# Mutating a minibinder against an HPr domain-containing protein

How can a binder cover exposed nonpolar side chains while also satisfying the backbone groups and charges beside them? This site on an HPr domain-containing protein from Lachnospiraceae posed that problem, with a leucine-rich helix, an adjoining loop carrying opposite charges, and a lysine on a neighboring helix.

Target sequence: MTYTKLSALIWNRSSDRLGYVFERGVDMKERKIRLKSVEDAKNFVKVTTGCDFDVDLYDNSIVIDAKSILGVLSLDLRHVLVVSYNGENEELEAFLDSHMNGIEKIA

Starting minibinder, 94 residues: QNLSPRTLRRVREILRNIIRNLSEEAEAEAESEETLRAIEEFKAALEEIVEEFRSKRAFKRALRELVEEYGIDKEIADLVKEGVDYAVAKAERQ

This is the structural model for those sequences.
């Protein structure tokens, strides 16, 4: 019973719901940014909360909801972070563009 | 409330990140050696109460005393207080 039910759930995910989620994952945009201050983090969250879609923020294997200010501040902001999302928002793109210039290779 | 050693370590890690982020911002804005020294003393005091963390209530009480002593911005103090609740909740979910 449970084993058969699990297989059906996996199949439905592949042919129906997973296909949508899988394509969303394939269409995911990933942008590298640095948040240099608490003010940057607050502005980031202000922008992400205006998005109609989920926005994730990664620090290596740690992922948090980019719409949570405490989630963002719980990360080591000295690191280059990865913003992951599937959608379009002009304010988000503008924010990411202006904060990717803070990512510099050590000379 | 008795948190596990693993939970306490995770709470301390999260709080260390918050303290680091806030102190770096304050140091970047400091315009005098006196201000920088005050930031270093506040950071050291904060790190000490983080390492002694046992409960949300005790930590928040110690934090209030430090905020008053050093005149810390209310917004930052509020973020740290909320951060304690976040840190415990996240650590217990893991």
């Amino acid at each position: 019973m449970t084993y058969t039910k699990l297989s059906a759930l996996i199949w439905n995910r592949s042919s129906d719901r997973l296909g949508y989620v899988f394509e969303r994952g394939v269409d995911m945009k990933e942008r590298k940014i640095r948040l240099k201050s608490v003010e940057d983090a607050k502005n980031f969250v202000k922008v992400t909360t205006g998005c109609d879609f989920d926005v994730d923020l990664y620090d290596n294997s740690i992922v948090i909801d980019a719409k949570s200010i405490l989630g963002v501040l719980s990360l080591d902001l000295r690191h280059v972070l990865v913003v992951s999302y599937n959608g379009e928002n002009e304010e988000l793109e503008a924010f990411l563009d202006s904060h990717m210039n803070g990512i510099e290779k050590i000379a | 409330q008795n948190l596990s050693p693993r939970t306490l370590r995770r709470v301390r890690e999260i709080l260390r990140n918050i303290i680091r982020n806030l102190s770096e911002e304050a140091e970047a804005e400091a315009e005098s050696e006196e201000t920088l020294r005050a930031i270093e003393e506040f950071k050291a005091a904060l790190e000490e109460i983080v390492e002694e963390f046992r409960s949300k209530r005790a930590f928040k009480r110690a934090l209030r005393e430090l905020v008053e002593e050093y005149g810390i911005d209310k917004e930052i103090a509020d973020l740290v207080k909320e951060g304690v609740d976040y840190a415990v909740a996240k650590a217990e979910r893991q």

All structures and outcomes here were computed rather than measured, with binding assessed from models of each complex.

At the start, binder helix 1 lay along target residues Leu73 to Arg78 and reached target Val38. Binder helix 4 rested against target Leu70, Gly71 and Leu73 and formed a salt bridge with target Lys42. Each variant was made from the current lead, the best design up to that point, and compared with it.

1. The binder bearing Lys90 to Gln was predicted to outperform the starting design. Both side chains, on helix 4, only grazed target Val63 and Ile64. Elsewhere, binder Glu25 gained a salt bridge to target Lys42 and lost a backbone hydrogen bond to target Val38, while binder Glu24 and Leu79 drew away from target Arg78 and Leu73, respectively. These mixed changes offered no clear explanation. Gln90 was carried forward.

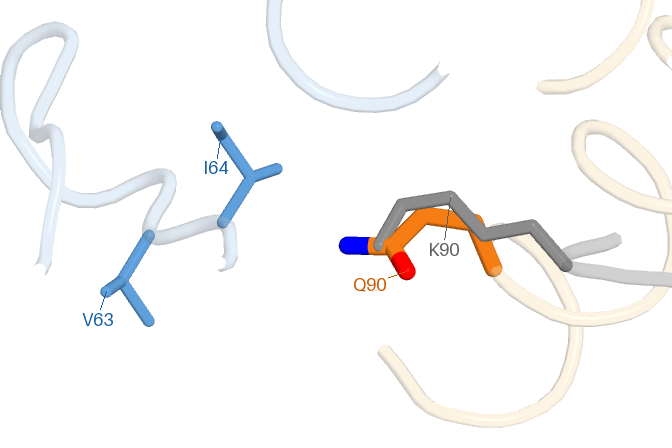
Lys90 to Gln beside target Val63 and Ile64, with the old side chain in gray, the new one in orange and target residues in blue. Here and below, any dashes link polar atoms that lie close in one sampled model; only those that persist from model to model count as bonds in the text.

2. The form with Arg20 to Lys and Leu22 to Glu, both in helix 1, was expected to grip the target far less tightly. Binder Arg20 had formed a salt bridge with target Asp76, near target Arg78, and binder Leu22 had brushed target Val38 and Leu73. The variant could not be placed reliably. A weakened salt bridge or a charge in nonpolar surroundings might have been responsible, but the two were not separated. Neither mutation was kept.

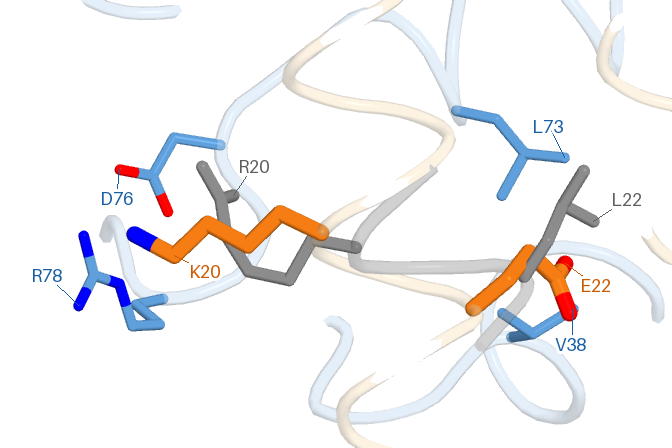
Arg20 to Lys and Leu22 to Glu, with target Val38, Leu73, Asp76 and Arg78.

3. When Ile14 to Gly was introduced into the current lead, predicted binding declined. Isoleucine in helix 1 had rested against target Ser74, which glycine scarcely reached. Removing the side chain probably cost packing and may have loosened the helix, so isoleucine stayed.

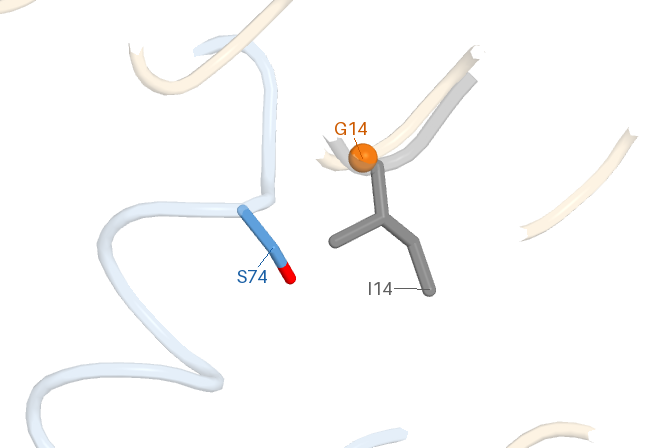
Ile14 to Gly near target Ser74, with the old binder superimposed on the new pose.

4. The binder bearing Asn21 to Val and Glu25 to Val fell far below the current lead in the predictions. In helix 1, Asn21 had hydrogen-bonded to the backbone of target Leu73 and touched target Leu77, while Glu25 had met target Val38 and paired with target Lys42. No dependable binding pose emerged. Valine's side chain can supply neither polar interaction, a plausible cause, although neither mutation could be blamed alone. Both were dropped.

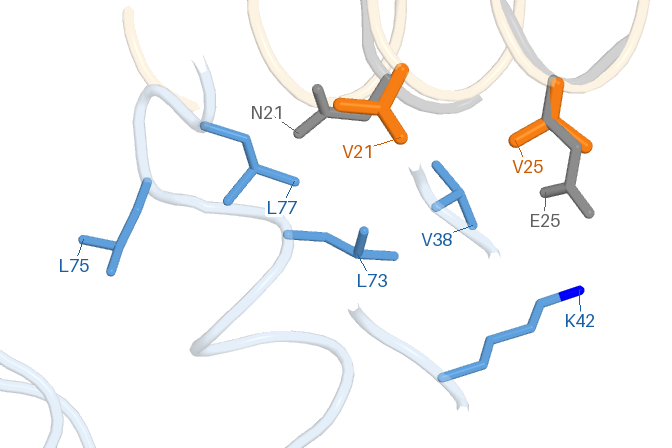
Asn21 to Val and Glu25 to Val, overlaid on the earlier pose, with target Val38, Lys42, Leu73, Leu75 and Leu77.

5. The Tyr86 to Gln form was modelled as holding the target less tightly. From helix 4, tyrosine had covered target Leu70, Gly71 and Ser74, whereas glutamine reached only Leu70. A glycine leaves a flat patch on a helix, which a broad ring probably covered better. Tyr86 remained.

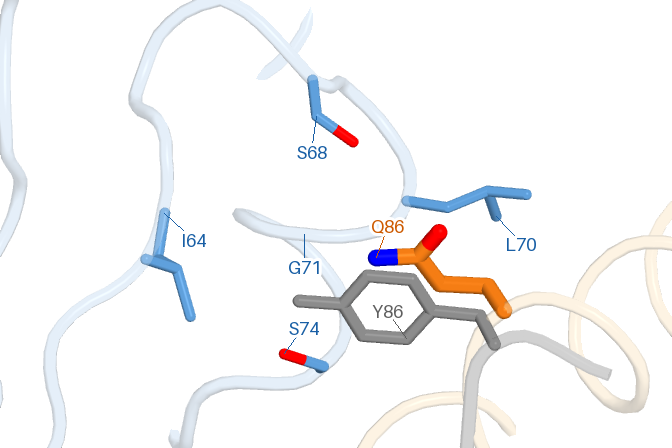
Tyr86 to Gln, with target Ile64, Ser68, Leu70, Gly71 and Ser74.

6. With Leu22 to Phe in the current lead, computed binding weakened. Phenylalanine in helix 1 pressed against target Leu73, which leucine had only skimmed. More contact need not mean a better fit, and the ring may have been too bulky for its surroundings. Leucine was retained.

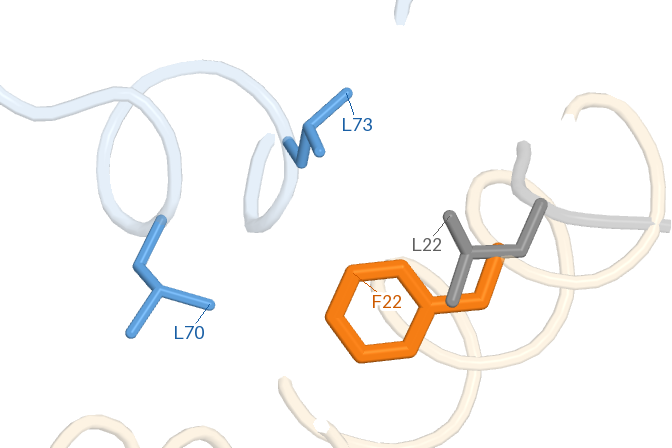
Leu22 to Phe beside target Leu70 and Leu73.

7. The binder carrying Gly83 to Ala was predicted to surpass the current lead. Either residue in helix 4 made only glancing contact with target Leu70, and binder Tyr86 lost its contact with target Ser74, so contacts did not explain the gain. Alanine favors helices more than glycine does and may have steadied this one. Ala83 joined the lead.

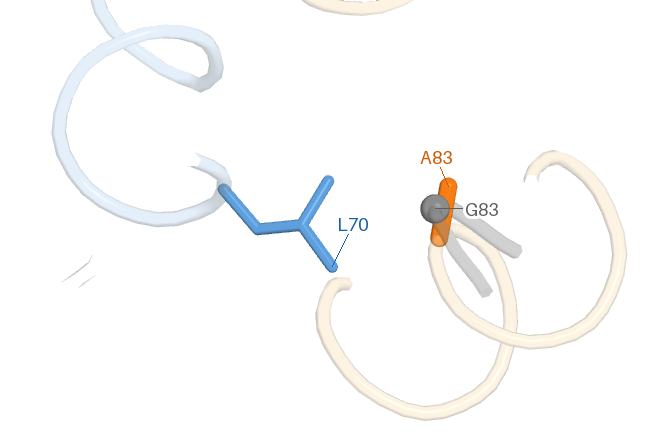
Gly83 to Ala near target Leu70.

8. The Ile14 to Met form was expected to grip the target more tightly. Both residues lay against target Ser74 from helix 1. Methionine is also nonpolar but is longer and unbranched, so it may have settled more comfortably on the same surface. This variant became the current lead.

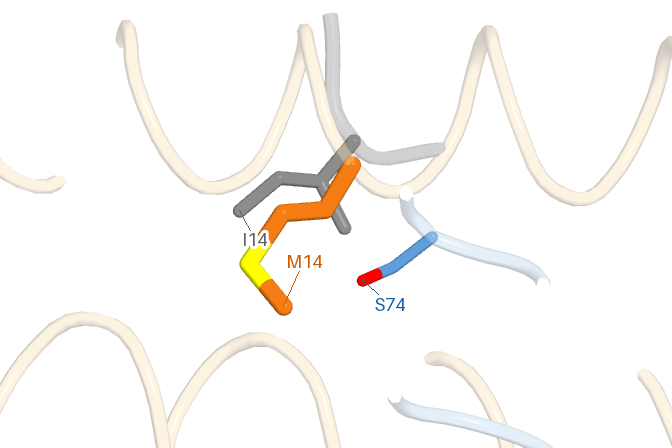
Ile14 to Met beside target Ser74.

9. When Tyr86 to Ile was introduced, modelled binding declined. Isoleucine kept the contact with target Leu70 but lost target Gly71, while binder Leu79 came to rest on target Leu70. As with glutamine, the ring's reach appeared to be missed, and nonpolar character alone did not replace it. The mutation was discarded.

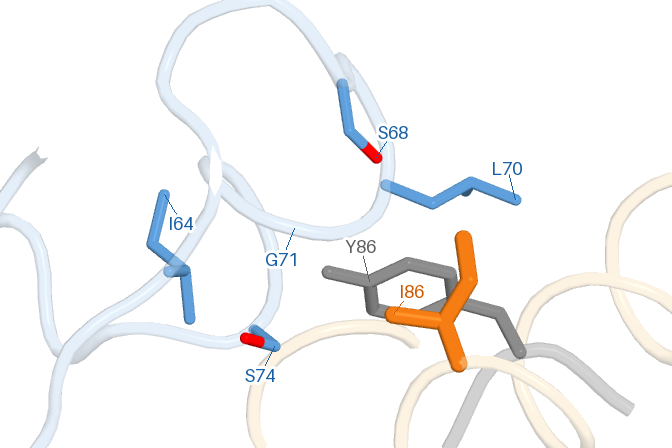
Tyr86 to Ile, with target Ile64, Ser68, Leu70, Gly71 and Ser74.

10. The binder bearing Gly71 to Pro in one of its own loops performed like the current lead in the predictions. Neither residue made lasting contact with the target, although binder Leu79 gained a contact with target Leu70. The loop seemed to tolerate a stiffer backbone, but proline was not adopted.

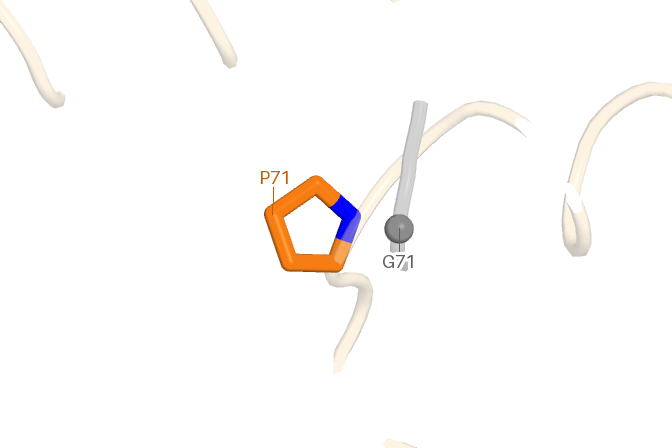
Binder Gly71 to Pro, with the old binder superimposed on the new pose and no target residue close enough to draw.

11. The Ala45 to Gly form was computed to hold the target about as tightly. This helix 2 position had no persistent target contact before or after, and any added flexibility apparently mattered little to the interface. The lead kept Ala45.

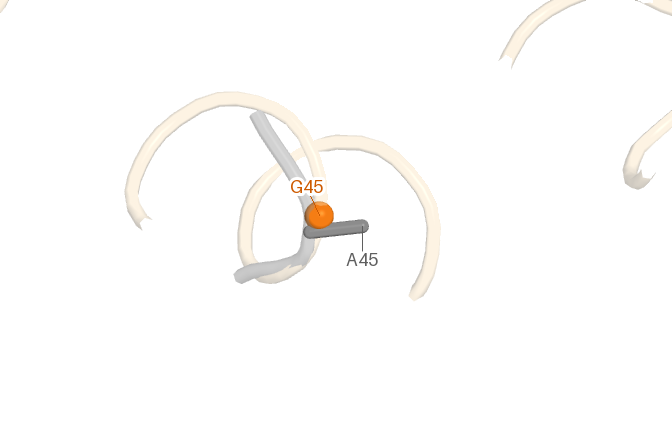
Ala45 to Gly, with no target residue near enough to show.

12. When Gln1 to Asn and Thr35 to Glu were introduced together, predicted binding held steady. The positions lay at the binder's amino terminus and in helix 2, and neither engaged the target in either form, which probably explained the result. Neither mutation was carried forward.

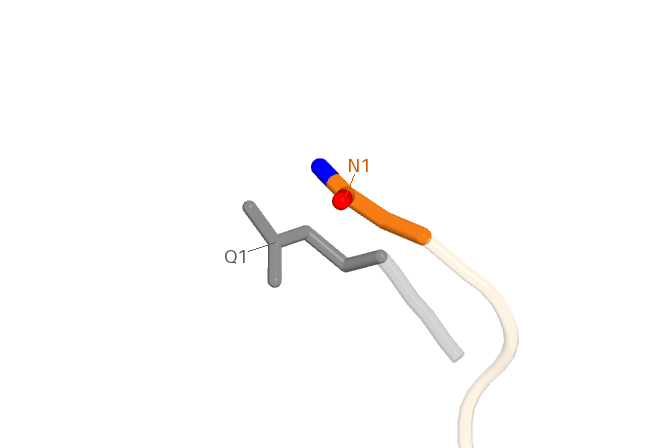
Gln1 to Asn, with no target residue within drawing range.

13. The binder bearing Tyr86 to Ala was predicted to underperform the current lead by a wide margin. Alanine lost the helix 4 contacts with both target Leu70 and Gly71, and the binder shifted on the target. Glutamine and isoleucine had at least reached Leu70 and cost less, suggesting that this side chain helped anchor the pose. Tyrosine stayed.

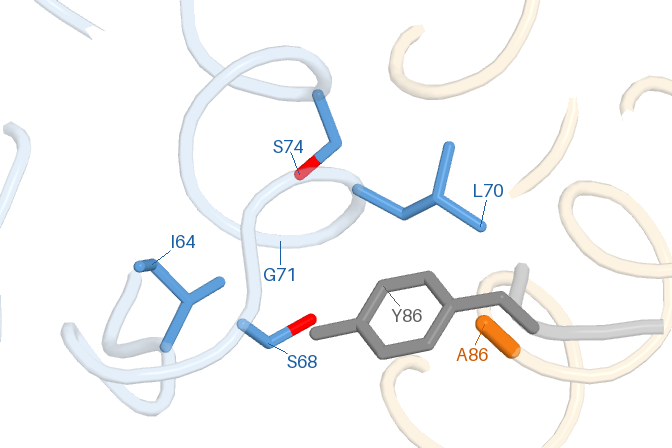
Tyr86 to Ala, with target Ile64, Ser68, Leu70, Gly71 and Ser74.

14. The Asn17 to Met form was expected to grip far less tightly. Methionine in helix 1 still touched target Ser74, Leu75 and Asp76, but asparagine's hydrogen bond to the Ser74 backbone was gone. Binder Arg10 also lost contact with target Ile62. Covering a polar backbone group without giving it a partner is generally costly, and likely was here. Asn17 was retained.

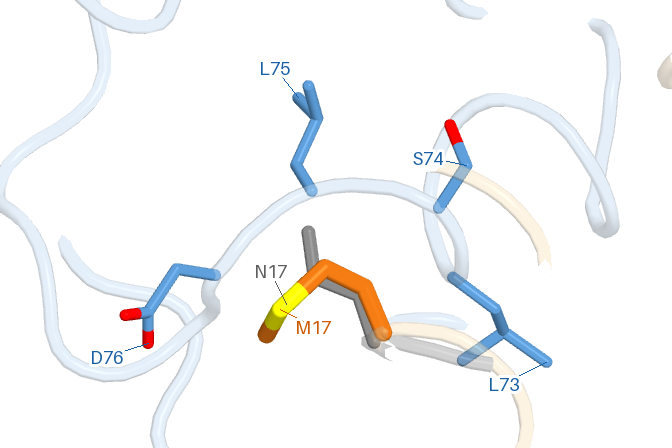
Asn17 to Met beside target Leu73, Ser74, Leu75 and Asp76.

15. With Leu79 to Tyr in the current lead, computed binding fell. Tyrosine in helix 4 leaned on target Leu70, which leucine had only brushed. As at binder position 22, an aromatic ring added contact without benefit, perhaps by crowding its neighbors. The lead was unchanged.

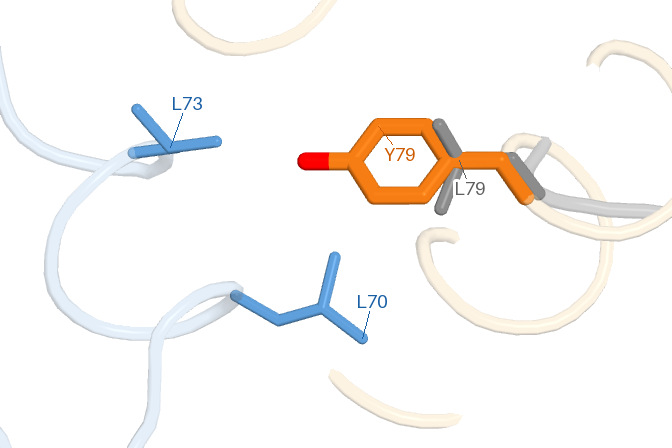
Leu79 to Tyr near target Leu70 and Leu73.

16. The binder carrying Arg93 to Gln was predicted to perform much like the current lead. At this end of helix 4, neither side chain consistently reached the target, so the positive charge appeared dispensable. The mutation was not taken up.

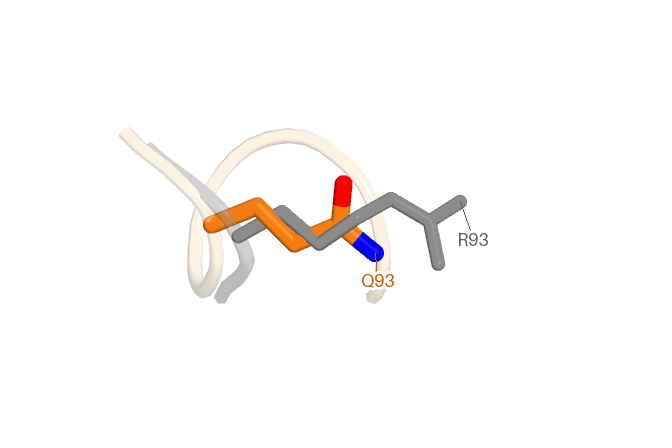
Arg93 to Gln, with no target residue close enough to appear.

17. The Met14 to Asn form was modelled as holding the target far less tightly. Asparagine still met target Ser74 from helix 1, so a lost partner was not the explanation. Together with glycine, isoleucine and methionine, it suggested that this position needed nonpolar bulk, even opposite a serine. Met14 stayed.

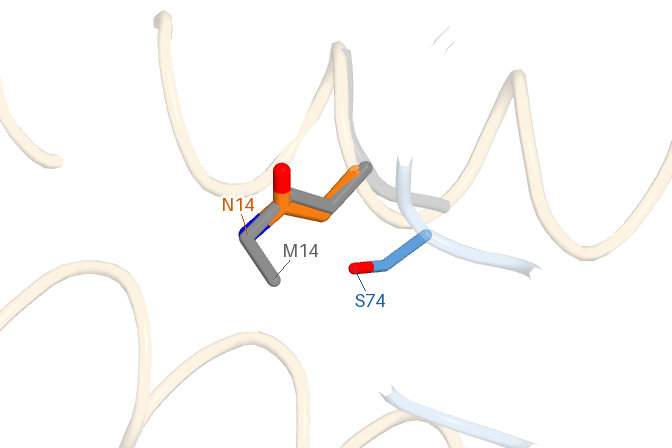
Met14 to Asn near target Ser74, with the old binder superimposed on the new pose.

18. When Glu29 to Lys and Leu46 to Ala were introduced, predicted binding improved. In helix 1, Glu29 had made no lasting target contact, whereas Lys29 sat near target Lys42, a normally unfavorable meeting of like charges. Position 46 in helix 2 engaged the target in neither form, and binder Leu79 gained contact with target Leu70. The helices may have repacked subtly, but the contacts gave no clear cause, and neither mutation could be credited alone. Both were kept.

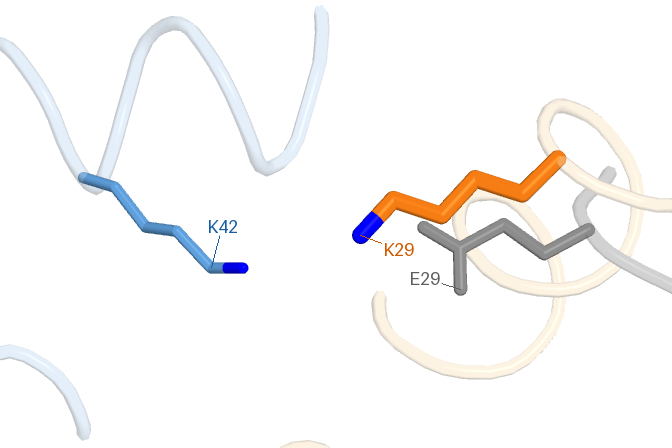
Glu29 to Lys beside target Lys42.

The best design overall combined Ile14 to Met, Glu29 to Lys, Leu46 to Ala, Gly83 to Ala and Lys90 to Gln. It was predicted to bind far better than the starting design, with a confidently modelled interface.

Final sequence: QNLSPRTLRRVREMLRNIIRNLSEEAEAKAESEETLRAIEEFKAAAEEIVEEFRSKRAFKRALRELVEEYGIDKEIADLVKEAVDYAVAQAERQ

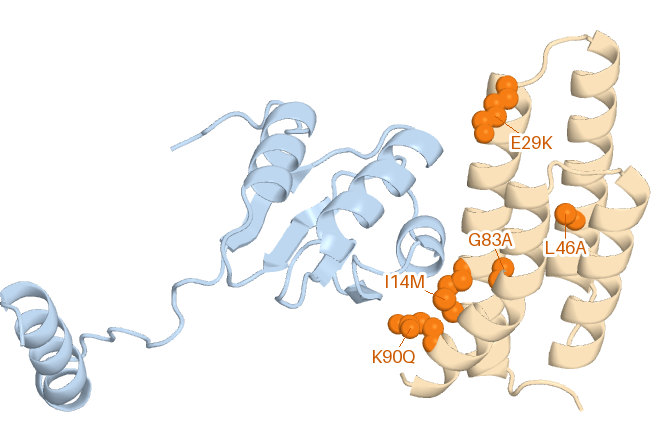
The final complex, with the target in pale blue, the binder in pale orange and side chains that differ from the start as orange spheres.

Against this target, the predictions favored an interface carried by binder helices 1 and 4. Helix 1 did best with flexible, nonpolar Met14 against target Ser74, and with the amide of Asn17 bonded to that serine's backbone. Binder Ile18, never mutated, covered target Leu70, Leu73 and Ser74. The favored designs also kept binder Asn21 bonded to the backbone of target Leu73, and salt bridges from binder Arg20 to target Asp76 and from binder Glu25 and Glu75 to target Lys42, although none of these was tested alone. On helix 4, the predictions preferred the broad ring of Tyr86 over target Leu70 and Gly71, with alanine at 83 and glutamine at 90.

The models argued against a tiny or polar residue at binder position 14, the loss of backbone hydrogen bonds, a smaller nonaromatic residue at 86, and aromatic bulk at 22 or 79. Variants confined to positions out of the target's reach made little predicted difference.